The target was gamma-glutamylcyclotransferase from Allomuricauda.

Target sequence: MPTVYVPMPKNCFPISLWPSGQNSKSSVNKFPNPLAYLFTYGTLQDLQVQQYVFGRILDGQPDFLLGFKKMENAVYGRYSLVIQTGKIEDKVEGKVYEVSEIDLKKADIYETSAYSRKIFPLESGLKAWVYVENSK

Starting sequence of the 71-residue minibinder: DDEEFRLKLLRAAMFSLGRAESPELRRLLRRLRRAILRGASRREVRRAAERAARVPGAPPIDVVLRQHQHF

Predicted structure:
């Protein structure tokens, strides 16, 4: 048990069975598929976009993508918003979210075919999907 | 396909809003974003996108419209 006292649930909603345990971010009690992480530094951080794309607002945690530099002059569809530099001092601020495979499929549509996702380590130690421009 | 069109337009609108220098373009992009987010008809969404695409500085919107002009 954490400290002996933990703030009790206010009204014990039917979906909140006890003070600890699984907090479902969707109708699925526990993710039947492995939990995945998505890191984004762009418009997927917008709560209205999240509501539209995922059907809900996601609980994001601040984090940094290591070895990348943000490009402020990026042109839609032609330049990556970030480039991989490989330098440990380069990092991009963003947020990481717990996502399902279904969420990732929706994000794939949103981010367009000019980008694909790959797994990269974050400053926190998490490994997350990140959308990067397709190599050409 | 209608879903894909709307998602691509939303991304283009959000990206363009972060870079828009013109108050006119910002207003048109906000209208486009609102139309998409509220679930407006395809015709209404396309019209809002076309209006935004006529203002200089919104090339991402025009790209999406060209990609879907035959659907």
């Amino acid at each position: 048990m954490p400290t002996v006292y933990v703030p009790m649930p206010k009204n014990c909603f039917p979906i909140s069975l006890w003070p600890s345990g699984q907090n479902s971010k969707s109708s699925v009690n526990k993710f039947p598929n492995p939990l995945a992480y998505l890191f984004t530094y762009g418009t997927l951080q917008d709560l209205q976009v999240q509501q539209y794309v995922f059907g809900r607002i996601l609980d994001g945690q601040p984090d940094f993508l290591l070895g990348f530099k943000k490009m402020e002059n990026a042109v839609y569809g032609r330049y990556s918003l970030v480039i991989q530099t490989g330098k440990i001092e380069d990092k991009v601020e963003g947020k990481v979210y717990e996502v399902s495979e279904i969420d990732l499929k929706k994000a794939d549509i949103y981010e367009t075919s000019a980008y694909s996702r790959k797994i990269f380590p974050l400053e926190s130690g998490l490994k997350a999907w990140v959308y990067v421009e397709n190599s050409k | 396909d209608d879903e894909e069109f709307r998602l691509k337009l939303l991304r283009a609108a959000m990206f363009s809003l972060g870079r828009a220098e013109s108050p006119e373009l910002r207003r048109l992009l906000r209208r486009l974003r609102r139309a998409i987010l509220r679930g407006a008809s395809r015709r209404e969404v396309r019209r809002a996108a076309e209006r935004a695409a006529r203002v200089p500085g919104a090339p991402p919107i025009d790209v999406v419209l060209r990609q879907h002009q035959h659907f």

Every structure and binding outcome described here was predicted by computation, and none was measured.

## Design 1: R6I and F15L

When R6I and F15L were made in the binder's first helix, predicted recognition of the target deteriorated, and the starting design remained the incumbent. R6 had only grazed target Y52, whereas F15 had rested against target V75, Y76 and L81. The mutant could not be placed reliably. Losing the broad aromatic face was a plausible cause, but neither mutation was tested alone.

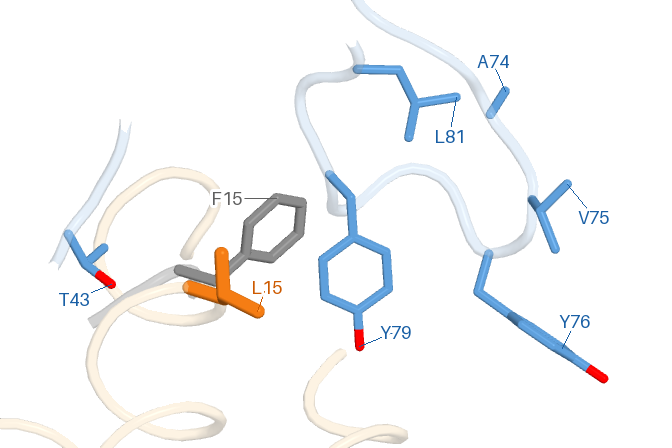
F15L, with the old side chain in gray, the new one in orange, and target residues including V75, Y76 and L81 in blue. The close-ups each come from a single predicted structure, whose polar contacts are dashed; a bond that most other predictions lack is treated as absent in the text.

## Design 2: L10V

The effect of L10V was a large fall in predicted target engagement relative to the incumbent. L10, in the binder's first helix, had nestled against target V49, Y52 and Y110. With valine there, no dependable binding arrangement emerged. Although also hydrophobic, valine is shorter and branches nearer the backbone, so it probably could not reach this patch.

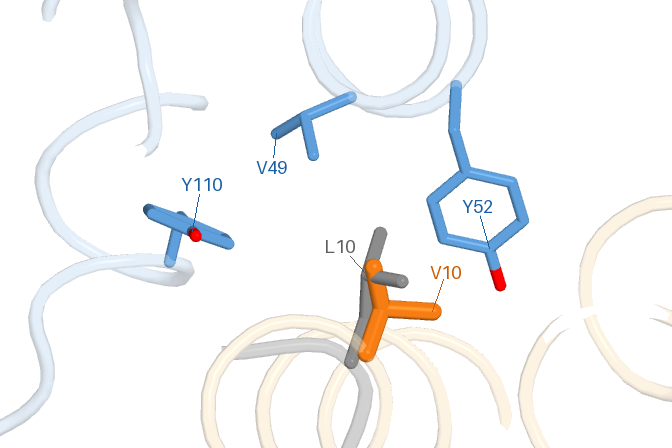
L10V beside target V49, Y52 and Y110.

## Design 3: L37F

The design carrying L37F outperformed the incumbent in the predictions and took its place. Leucine at this position in the binder's second helix had touched target Q48 and Y52. Phenylalanine kept both contacts and added target V49, suggesting that the larger, flatter side chain covered this stretch of target helix more completely.

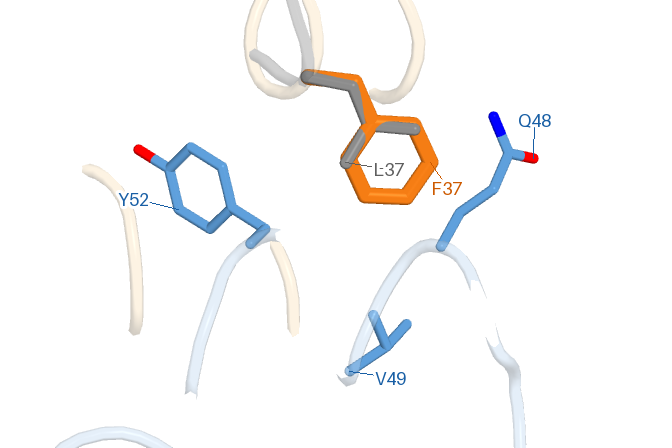
L37F beside target Q48, V49 and Y52.

## Design 4: P60E

With P60E, predicted binding moved in neither direction to any clear extent, and the mutation was not kept. P60, in the binder's fourth helix, had lain against target Y76 and Y79, while glutamate found no lasting partner. The proline's contact with these loop tyrosines therefore seemed to contribute little.

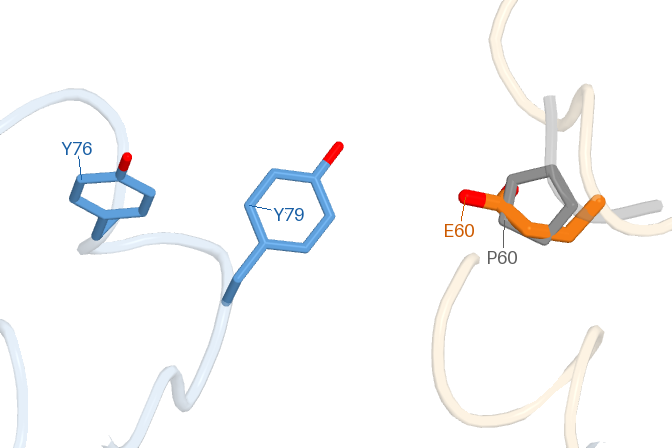
P60E with target Y76 and Y79.

## Design 5: M14E and F37L

Within the binder, M14E and the reversion F37L greatly decreased predicted affinity. M14, in the first helix, had contacted target T43, D46 and V49; glutamate kept only T43 and V49. Binder positions 37 and 10 both lost target V49, although binder R33 gained a salt bridge to target D46 and a hydrogen bond to target Q48. The reversion gave up an earlier gain, and placing a carboxylate near the acidic D46 may have added to the cost.

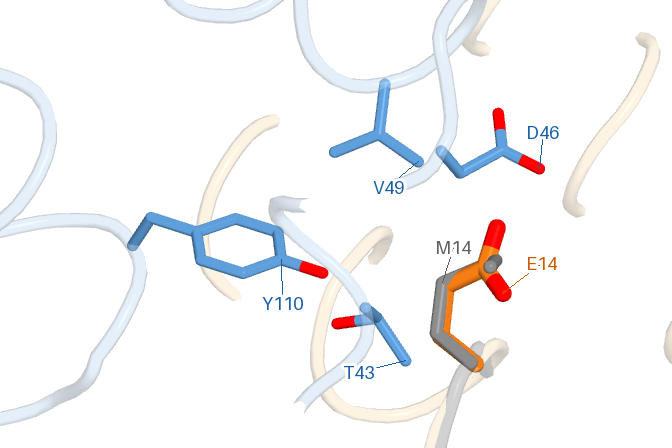
M14E with target T43, D46, V49 and Y110.

## Design 6: I36W

I36W, applied to the incumbent, yielded a binder predicted to be far looser. I36, in the binder's second helix, had leaned on target Y52, and the tryptophan variant gave no trustworthy model of the complex. Binder F37 also met that tyrosine, so there may have been too little room for an indole ring.

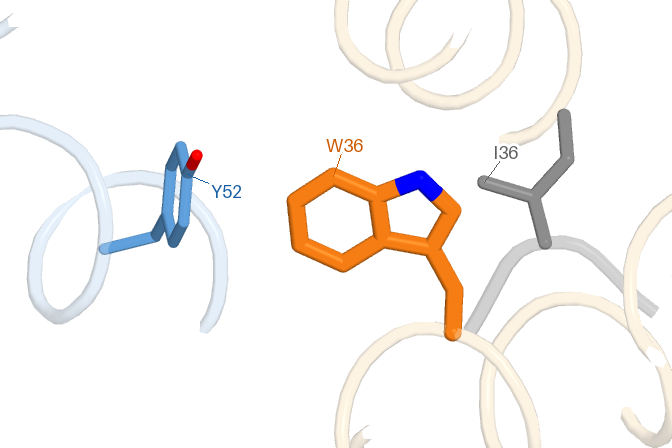
I36W beside target Y52.

## Design 7: M14L

When M14L was made, modelled recognition of the target deteriorated sharply. Of methionine's contacts with target T43, D46 and V49, leucine retained only T43, and binder L10 also lost target V49. Hydrophobicity alone was apparently insufficient here: the long, flexible methionine probably followed a contour that a branched side chain could not.

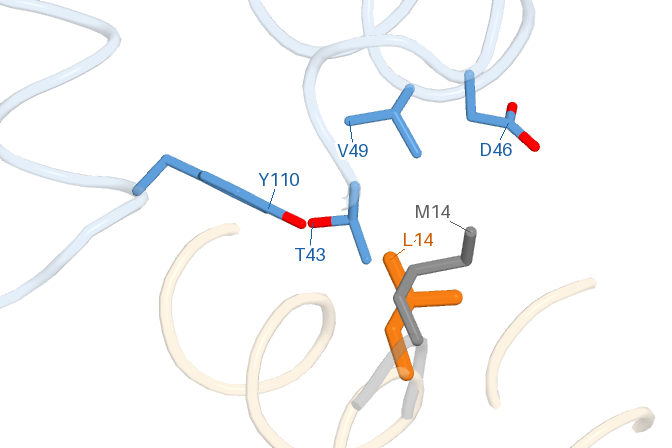
M14L with target T43, D46, V49 and Y110.

## Design 8: R19Y and H68Y

The joint effect of R19Y and H68Y was improved predicted engagement, and both passed into the new incumbent. R19, in the binder's first helix, had merely brushed target A74 and L81. Y19 settled against target Y76, and binder K8 gained a hydrogen bond to the backbone of target I109. Position 68, in the fourth helix, had no persistent target contact before or after. The new aromatic contact was thus the likelier explanation, though the mutations were never separated.

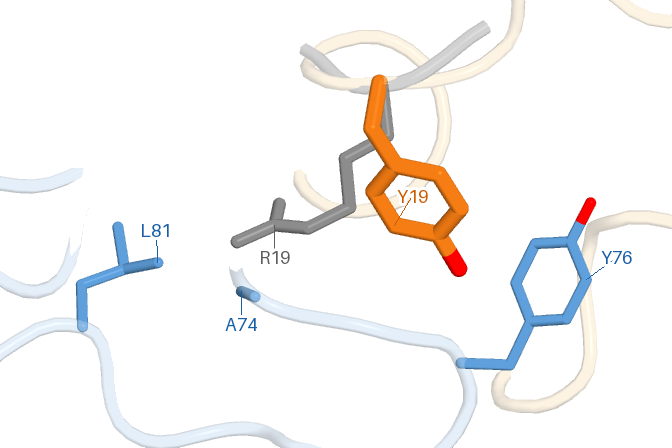
R19Y with target A74, Y76 and L81.

## Design 9: E3R and F37D

The pair E3R and F37D underperformed the incumbent by a wide margin in predicted binding. E3, in the binder's first helix, had touched target W18, and F37 had covered target Q48, V49 and Y52. The mutant's position on the target was uncertain. A short, charged aspartate would be a poor substitute for the ring, but a contribution from the charge reversal at position 3 could not be excluded.

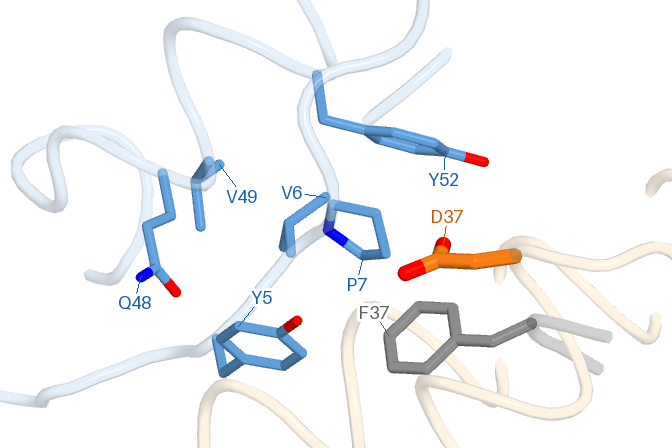
F37D with target residues including Q48, V49 and Y52.

## Design 10: F37Q

With F37Q alone, predicted binding moved steeply downward. Again no reliable complex emerged once the ring was taken from target Q48, V49 and Y52. Since glutamine is neutral, charge was not needed for such a loss. Together with the leucine and aspartate variants, this suggested that the site favored a large nonpolar surface.

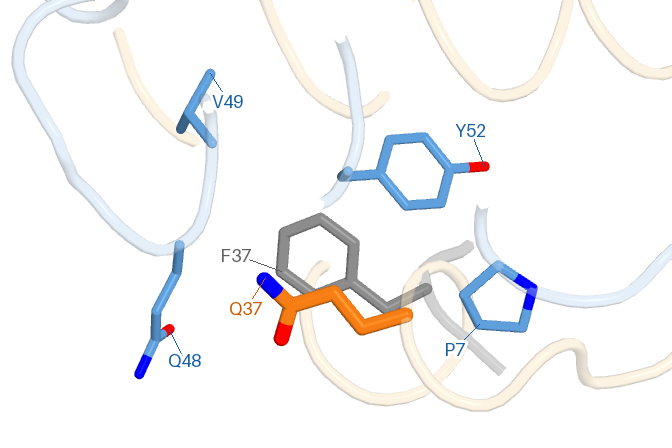
F37Q with target P7, Q48, V49 and Y52.

## Design 11: R11G

Within the binder's first helix, R11G increased predicted affinity, and this design became the incumbent. Arginine had lain along target Y110, E111, T112 and Y115, forming a salt bridge with E111. Glycine only skimmed Y110, and the binder shifted.

Binder M14 gained target Y110, binder Y19 exchanged target Y76 for Y79, and binder K8 replaced its hydrogen bond to target I109 with packing against that residue. Binder F15 lost contact with target R78. Removing the long side chain may have allowed a better overall fit, worth more than the salt bridge.

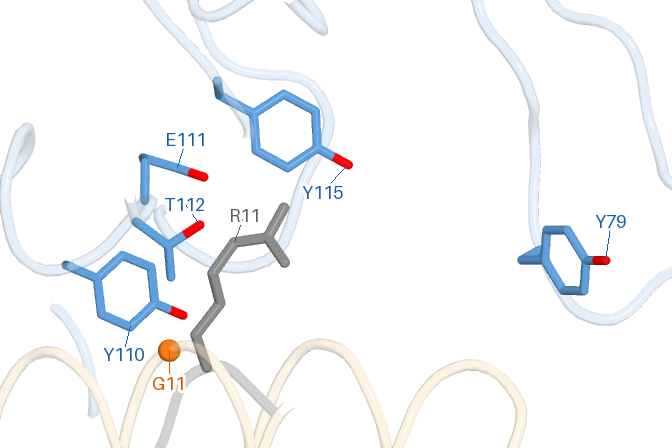
R11G with target Y79, Y110, E111, T112 and Y115.

## Design 12: G11T and G18Y

G11T and G18Y, applied to the first helix, yielded a far looser binder in the predictions. T11 contacted target Y110 and T112 and hydrogen-bonded to the Y110 backbone. Position 18 traded a faint contact with target Y79 for one with L81. The binder moved, bringing its P60 onto target Y79 but separating its K8, M14 and Y19 from target I109, Y110 and Y79, respectively. Added bulk at either glycine could have disturbed the incumbent's fit.

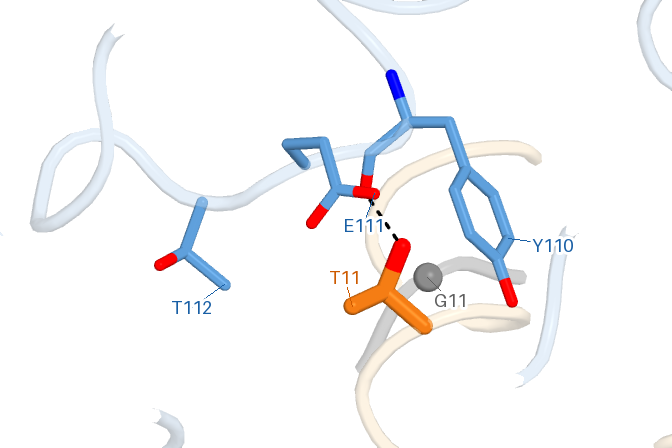
G11T beside target Y110, E111 and T112.

## Design 13: K8I and G11A

When K8I and G11A were made in the first helix, predicted recognition deteriorated greatly. Position 8 moved from target I109 to T112, and A11 pressed against target Y110. The binder shifted, its M14 again losing target Y110 and its Y19 losing target Y79. The recurrence suggested that even a methyl group at position 11 acted as a wedge, although K8I may have shared the responsibility.

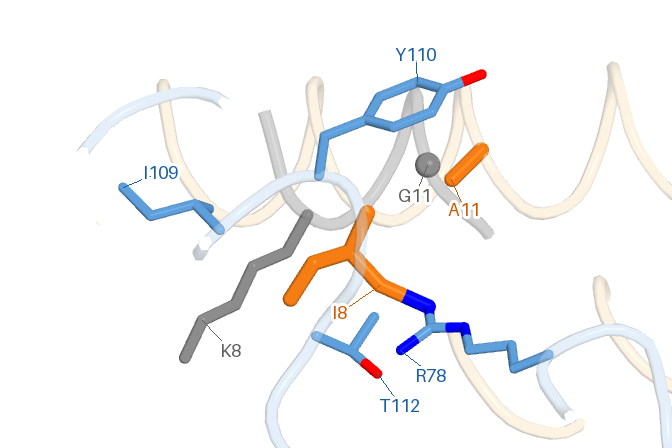
K8I and G11A with target R78, I109, Y110 and T112.

## Design 14: L9A

The effect of L9A was reduced predicted engagement relative to the incumbent. Neither residue at this first-helix position made sustained contact with the target, yet the binder shifted. Its E3 formed a salt bridge with target K106, its L7 met the same lysine, and its I36 backbone hydrogen-bonded to target Y52. These gains did not explain the decline; L9 may have supported the binder's own fold.

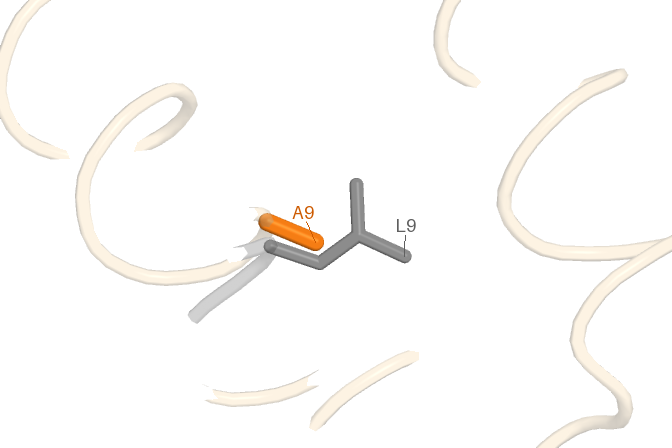
L9A, with no target residue near enough to be drawn.

## Design 15: V63A

The design carrying V63A roughly matched the incumbent in predicted binding and was not adopted. Neither valine nor alanine at this position in the binder's fourth helix touched the target consistently, which fitted the neutral result.

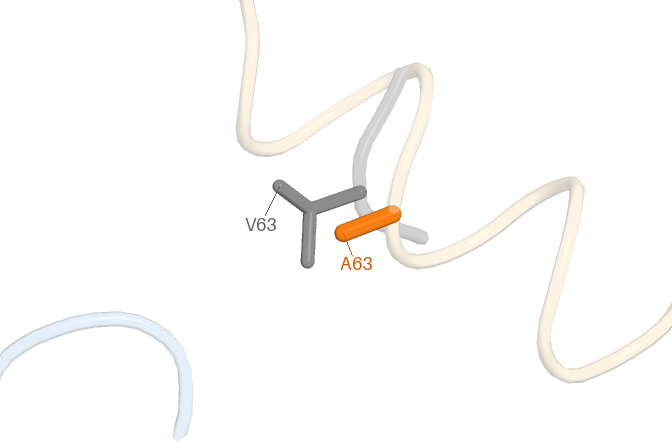
V63A, with no target residue within drawing range.

## Design 16: M14R

With M14R, predicted binding turned sharply downward. Methionine had contacted target T43, V49 and Y110. Arginine kept T43 and Y110 and added a hydrogen bond to T43, but lost V49 as the binder shifted. That bond apparently could not repay the cost of bringing a bulky, charged group into a largely nonpolar site.

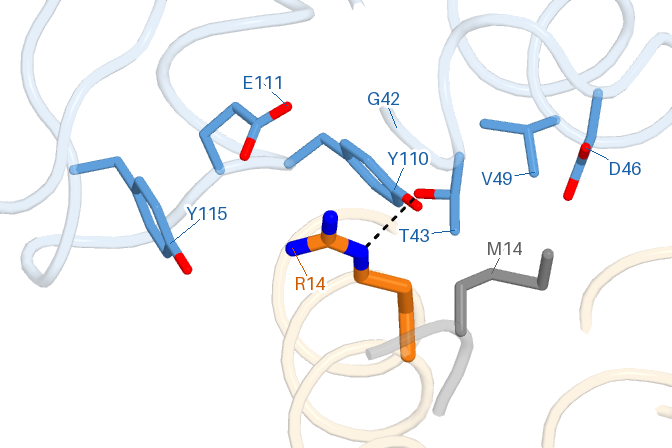
M14R with target residues including T43, D46, V49 and Y110.

## Design 17: Y19E and F37D

Within the binder, Y19E and F37D greatly decreased predicted affinity. E19 still contacted target R78 and Y79, as tyrosine had, but D37 lost target V49 and scarcely reached Q48 and Y52. The binder moved, and its R33 gained a salt bridge to target D46. The lost packing pointed to F37D, in keeping with the earlier polar replacements there, though the effect of Y19E was not isolated.

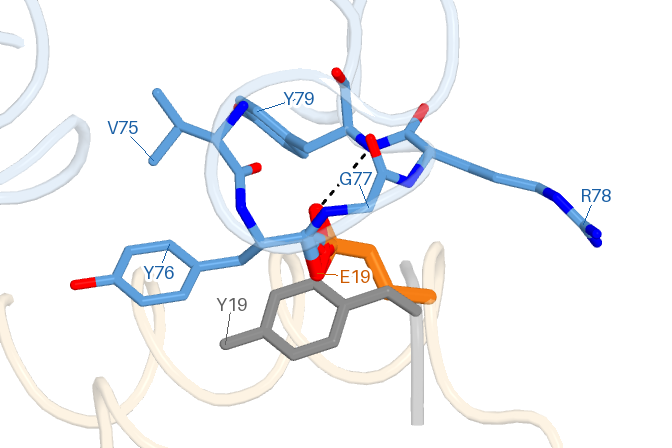
Y19E with target residues including Y76, R78 and Y79.

## The final design and the target's preferences

Design 11 was the best overall, carrying R11G, R19Y, L37F and H68Y. It was predicted to bind far better than the starting design, and its interface was modelled with confidence.

Final sequence: DDEEFRLKLLGAAMFSLGYAESPELRRLLRRLRRAIFRGASRREVRRAAERAARVPGAPPIDVVLRQYQHF

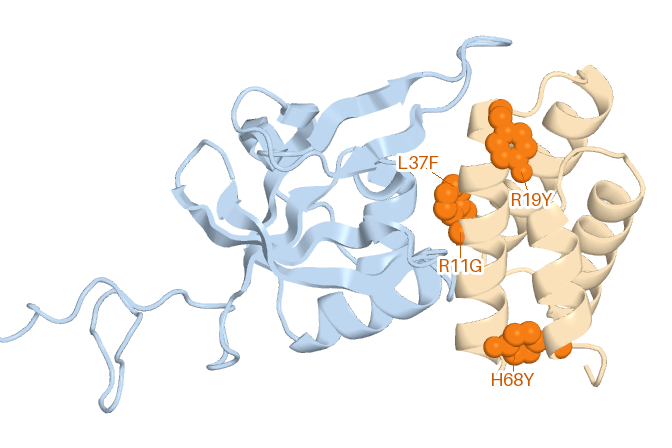
The final complex, with the target in pale blue, the binder in pale orange and the side chains that differ from the start as orange spheres.

The predictions favored close, mostly nonpolar packing against the target's helical residues, especially V49, Y52, I109 and Y110. On the binder's first helix, L10 met target Y52 and Y110 and was preferred to the shorter valine. Flexible M14 spanned target T43, V49 and Y110, and every design with a branched or charged replacement fared far worse. Binder L7 covered target Y52, V53 and I109, while binder E4 and K8 also touched I109, though none of these three was varied alone. On the second helix, aromatic F37 best suited target Q48, V49 and Y52, and the moderately sized I36 was preferred to tryptophan.

Glycine was favored at binder position 11, apparently because it left room beside target Y110. Binder Y19, adopted together with H68Y, met target R78 and Y79, and binder E21 touched target Y76 on the same loop. The predictions argued against polar residues at binder position 37, added bulk at 11 or 36, and trimming L9 or L10. They also counted against giving up well-fitted packing for a salt bridge or hydrogen bond, since new polar contacts repeatedly appeared in designs expected to bind less well.